Designing a minibinder against a putative adenylate kinase

This site on a putative adenylate kinase from a Thermoplasmatota archaeon mixes exposed hydrophobic side chains with glutamates and aspartates. The chemical problem is to cover a greasy surface that lies among charges, which are costly to pull out of water.

Target sequence: MKIALTGTPGVGKTRVSKVLERRGYETLGLNEFIKDMGLRGDKDHNRKTFEVDTEHLKEVYHREKPDFDIVEGHLAHHLSISPTVVLRCAPSELEERMKNKGWDRDKIEENIEAEMLDAILIEALDLCEDVYEIDTTSKDPKEVASEVEDVIDGEVKKYEPGSIDWSEEFLSRQ

Starting binder, 65 residues: MTKEEEVDELLARYPDANPRMKKKFRLILLAANGGELSPFSEDFWKKMARAMGIDEDEAEAIARA

The binder meets the site with its second and third helices and the loop between them. All structures and binding outcomes here are predictions, with no experiment behind them. Each trial mutates the best design so far and is compared with it.

1. Problem: True or false: the F40L variant is predicted to bind less tightly than the starting design. Solution: True, much less tightly. Phe40, on the binder's third helix, lies against target Glu110, Glu113, Ala114 and Leu117. Leucine reaches only Glu110 and Ala114, which suggests that the broad ring covers this surface better.

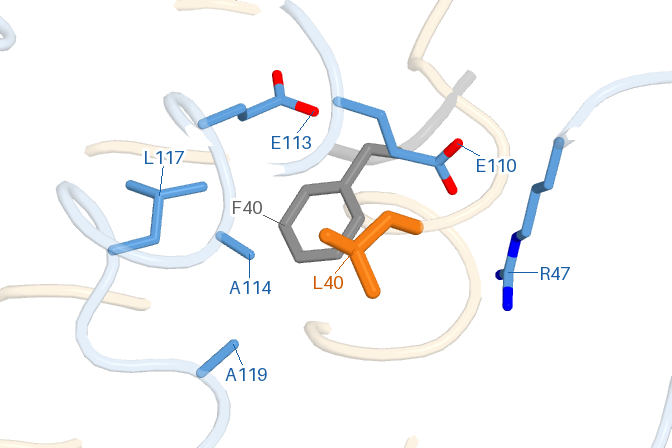
F40L, with the old side chain gray, the new one orange, and target residues including Glu110, Glu113, Ala114 and Leu117 blue. Each close-up shows one of several predicted models, with close polar atoms joined by dashes; the discussion ignores those that don't recur across predictions.

2. Problem: How does F40R affect the predicted favorability of binding? Solution: It falls steeply. With arginine replacing the ring, the model finds no reliable placement. A flexible, charged chain is probably a poor cover for target Ala114 and Leu117, despite the glutamates nearby.

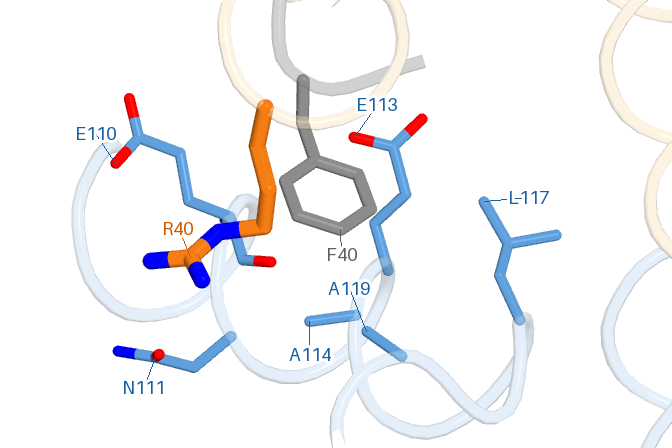
F40R beside target Glu110, Glu113, Ala114 and Leu117.

3. Problem: Is the effect of L27D on predicted affinity positive, negative, or null? Solution: Strongly negative. Leu27, on the binder's second helix, nestles against target Ser167, Phe170 and Leu171. The variant's binding geometry is uncertain, but burying a carboxylate in this largely nonpolar patch is likely to be costly.

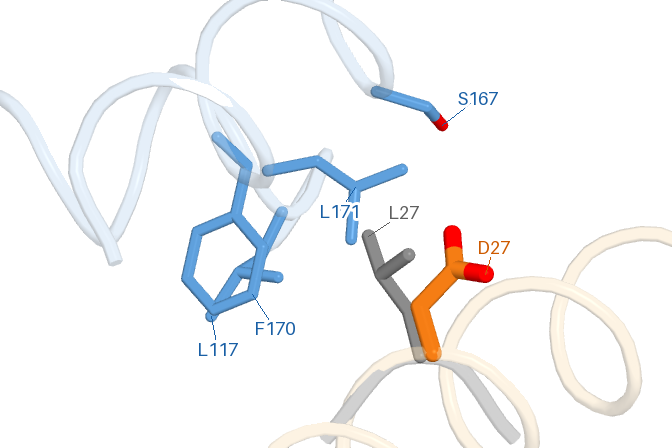
L27D laid onto the earlier design's pose, with target Ser167, Phe170 and Leu171.

4. Problem: Assume A31N is introduced. Is binding predicted to drop? Solution: Yes, sharply. Binder Ala31, a helical turn beyond Leu27, rests against target Phe170 and Gln174. Asparagine cannot be placed with confidence and may be too large or too polar here.

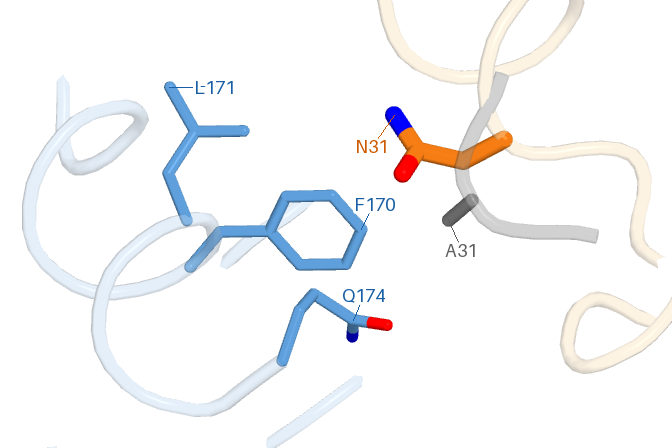
A31N near target Phe170, Leu171 and Gln174.

5. Problem: True or false: S38R is expected to weaken binding. Solution: True, by a wide margin. Ser38, in the binder's loop, hydrogen-bonds to target Glu113. Arginine instead forms a salt bridge with target Glu109, while binder Met21 loses contact with target Ile122. The new charge pair apparently fails to repay these losses.

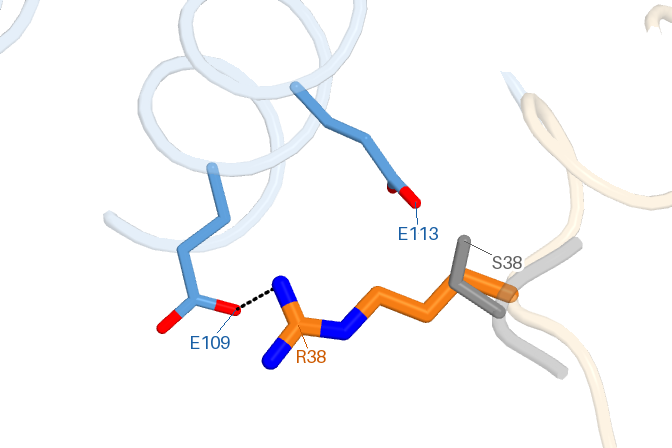
S38R with target Glu109 and Glu113.

6. Problem: How do R20L and F40L together affect the computed favorability of binding? Solution: It goes down. On the binder's second helix, Arg20 pairs with target Asp118, hydrogen-bonds to the Ile164 backbone and touches Asp165. Leu20 trades these for packing against target Leu125, Pro161 and Gly162, while Leu40 covers only target Glu113 and Ala114. F40L, already harmful alone, is the likelier cause.

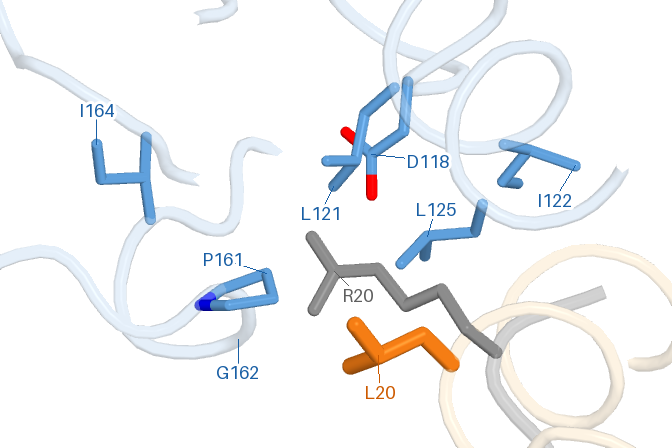
R20L among target Asp118, Leu125, Pro161, Gly162 and Ile164.

7. Problem: Is the predicted effect of S41A on affinity positive, negative, or null? Solution: Positive, and the mutation is carried forward. Ser41, on the binder's third helix, hydrogen-bonds to target Glu113, which alanine only grazes. A salt bridge also appears between binder Asp43 and target Arg47. That pair, or alanine's preference for helices, may outweigh the lost bond.

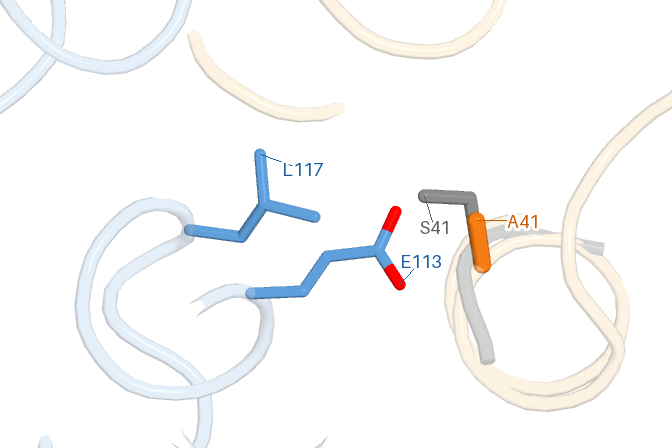
S41A beside target Glu113 and Leu117.

8. Problem: Suppose M21R and A63L are introduced. Is binding predicted to drop? Solution: No, it is predicted to rise, and both are kept. On the binder's second helix, Arg21 retains methionine's contact with target Ile122 and adds a salt bridge to Asp126. Binder Asn18 gains a hydrogen bond to that aspartate, though binder Phe44 leaves target Ile122. Position 63, on the fourth helix, makes no lasting target contact before or after, so M21R is the more plausible contributor, although neither is tested alone.

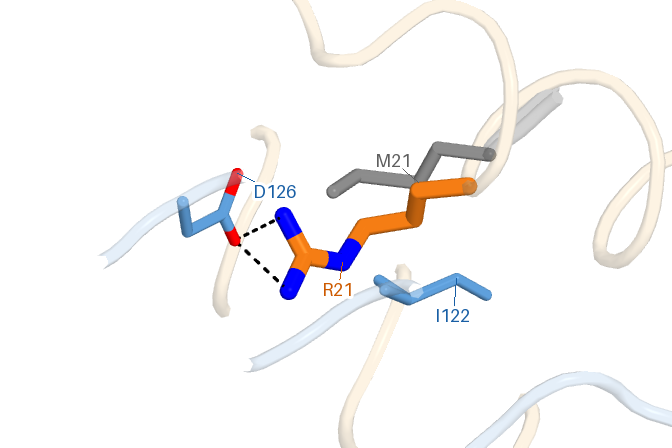
M21R with target Ile122 and Asp126.

9. Problem: True or false: a variant with N18W and F44V is predicted to bind less tightly than the best design so far. Solution: True, far less tightly. In a binder loop, Trp18 exchanges the hydrogen bond to target Asp126 for contact with Leu125. On the third helix, Val44 scarcely reaches target Leu117 and Ala119, which Phe44 covers. Binder Arg21 and Lys24 also come away from target Ile122. New contacts, including binder Lys47 with target Glu123, apparently do not compensate, and the blame cannot be divided between the mutations.

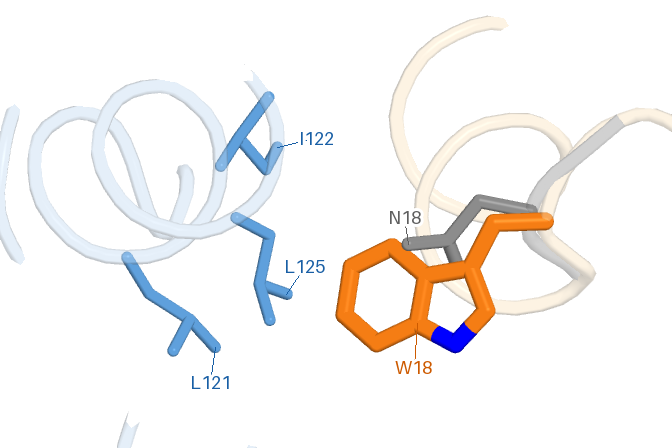
N18W, with the old binder laid onto the new pose, near target Leu121, Ile122 and Leu125.

10. Problem: How does Y14H affect the modelled favorability of binding? Solution: It is essentially unaffected, and Tyr14 stays. Neither ring makes a steady contact with the target from this binder loop, which probably explains the indifference.

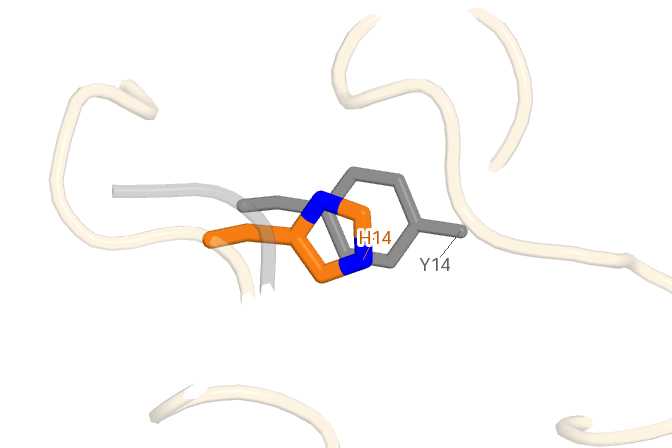
Y14H, with no target residue close enough to be drawn.

11. Problem: Is the effect of M48Q on computed affinity positive, negative, or null? Solution: Positive, so it joins the best design so far. Met48, on the binder's third helix, has no persistent target contact, and glutamine merely brushes target Ile122. The contacts do not explain this gain.

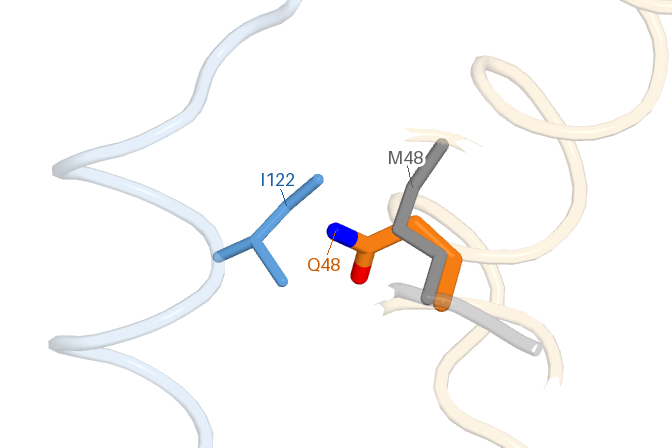
M48Q near target Ile122.

12. Problem: Assume R20K and F40M are introduced. Is binding predicted to drop? Solution: Yes, it is. Binder Lys20 keeps the salt bridge to target Asp118, but loses the backbone bond to Ile164 and shifts from Ile122 to Leu125. Binder Met40 touches the same target residues as phenylalanine, though perhaps less snugly than a flat ring. Either mutation could be responsible.

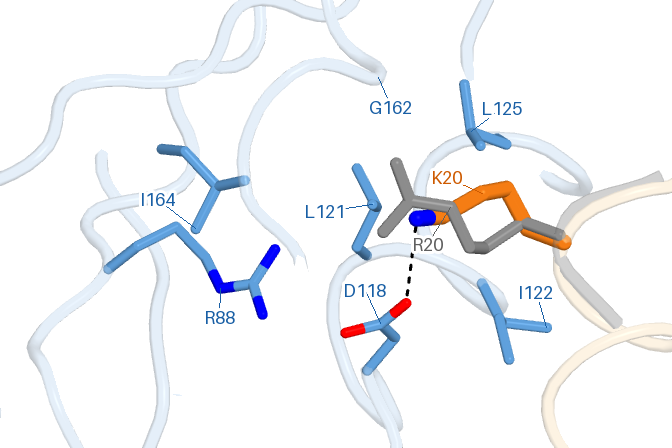
R20K among target Asp118, Leu121, Ile122, Leu125 and Ile164.

13. Problem: True or false: N18K with Q48M is expected to loosen binding. Solution: True, greatly. Binder Asn18 now only skims the target, whereas lysine forms a salt bridge with target Asp126. However, binder Arg20 loses its bond to target Ile164, and binder Arg21 its contact with target Ile122. Position 48 stays at the fringe of that isoleucine, but Q48M undoes an earlier gain, so the lysine cannot be judged separately.

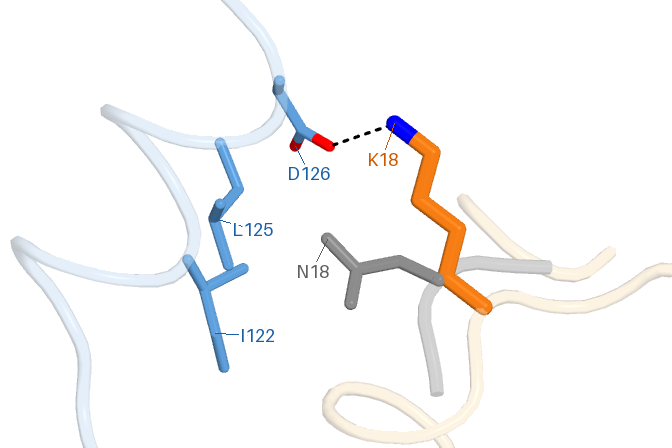
N18K with target Ile122, Leu125 and Asp126.

14. Problem: How does A65Q affect the predicted favorability of binding? Solution: It hardly changes, and Ala65 stays. The binder's last residue has no stable target contact as either alanine or glutamine, so the added amide presumably faces water.

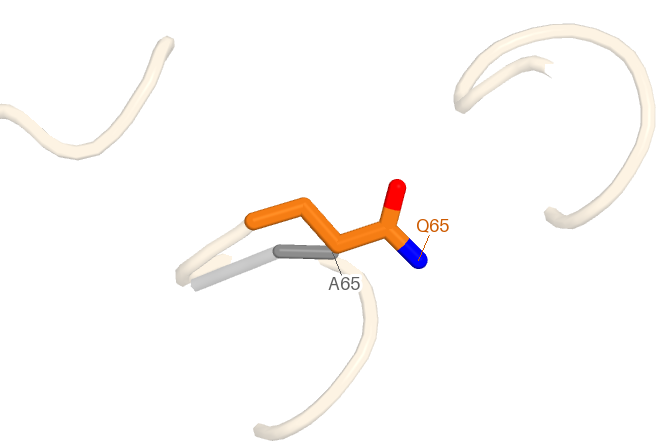
A65Q, with no target residue near enough to be shown.

15. Problem: Is the joint effect of I28W and F40Y on predicted affinity positive, negative, or null? Solution: Strongly negative. Ile28, on the binder's second helix, sits against target Leu117 and Phe170, and tryptophan, possibly too bulky, loses both. Binder Tyr40 gains target Arg47 but gives up Glu113 and Leu117. Both mutations withdraw from target Leu117, a plausible shared cause.

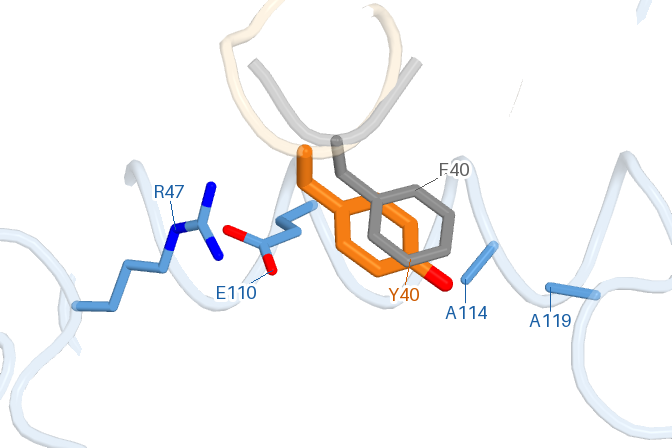
F40Y, with the old binder laid onto the new pose, beside target Arg47, Glu110, Ala114 and Ala119.

16. Problem: Suppose R20L is introduced alone. Is binding predicted to drop? Solution: No, it is predicted to stay about level, and Arg20 remains. Leucine preserves the packing against target Asp118, Leu121 and Ile122 without the salt bridge or backbone bond. It also removes a positive charge near target Arg88, which may offset those losses. This fits F40L being the main trouble in trial 6.

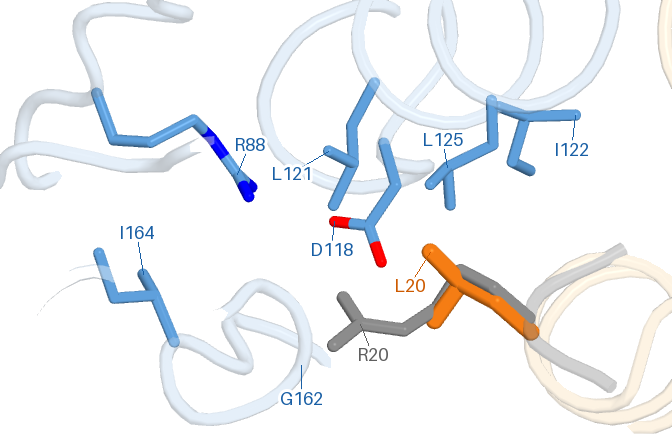
R20L among target Arg88, Asp118, Leu121 and Ile122.

17. Problem: True or false: a variant with R21M and F44Y is predicted to bind less tightly than the best design so far. Solution: True, much less tightly. Binder Met21 still touches target Ile122 but cannot form the salt bridge to Asp126, and binder Arg20 loses its bond to target Ile164. Binder Tyr44 keeps the ring's contacts with target Leu117 and Ala119. The missing charge is a reasonable suspect, but the new hydroxyl may also cost something.

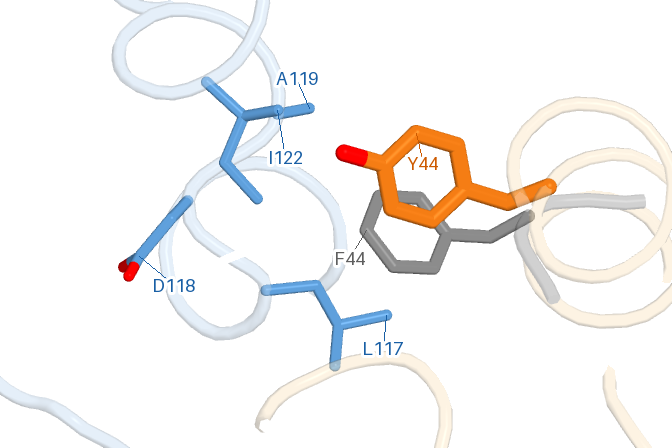
F44Y near target Leu117, Asp118, Ala119 and Ile122.

The best design overall comes from trial 11 and carries M21R, S41A, M48Q and A63L. It is predicted to bind far better than the starting design, and its interface is modelled with confidence.

Final binder: MTKEEEVDELLARYPDANPRRKKKFRLILLAANGGELSPFAEDFWKKQARAMGIDEDEAEAILRA

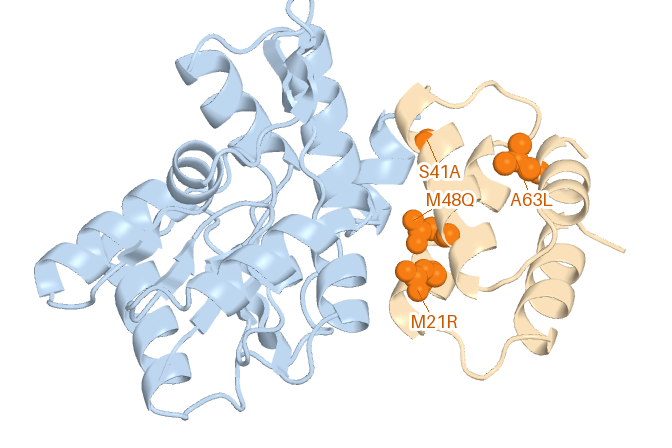
The final complex, with the target pale blue, the binder pale orange, and side chains that differ from the start as orange spheres.

The predictions favor a hydrophobic center made of binder Leu27, Ile28, Phe40 and Phe44, covering target Ala114, Leu117, Ala119, Phe170 and Leu171. They favor phenylalanine at 40 and 44, although position 44 is changed only alongside other mutations. Around this center, positive side chains meet the target's acids: binder Arg21 pairs with target Asp126, and the unmutated binder Lys23 and Lys24 pair with target Asp165, Lys24 also reaching Asp118. Binder position 20 accepts arginine or leucine.

At the binder's edges, the predictions favor alanine at 31 and 41, serine at 38 and glutamine at 48. They disfavor charges in the hydrophobic center, smaller replacements for the rings, and the larger side chains tried at 28, 31 and 38. An added salt bridge is not enough to improve predicted binding in the variants that gain one while losing position 21's contact with target Ile122.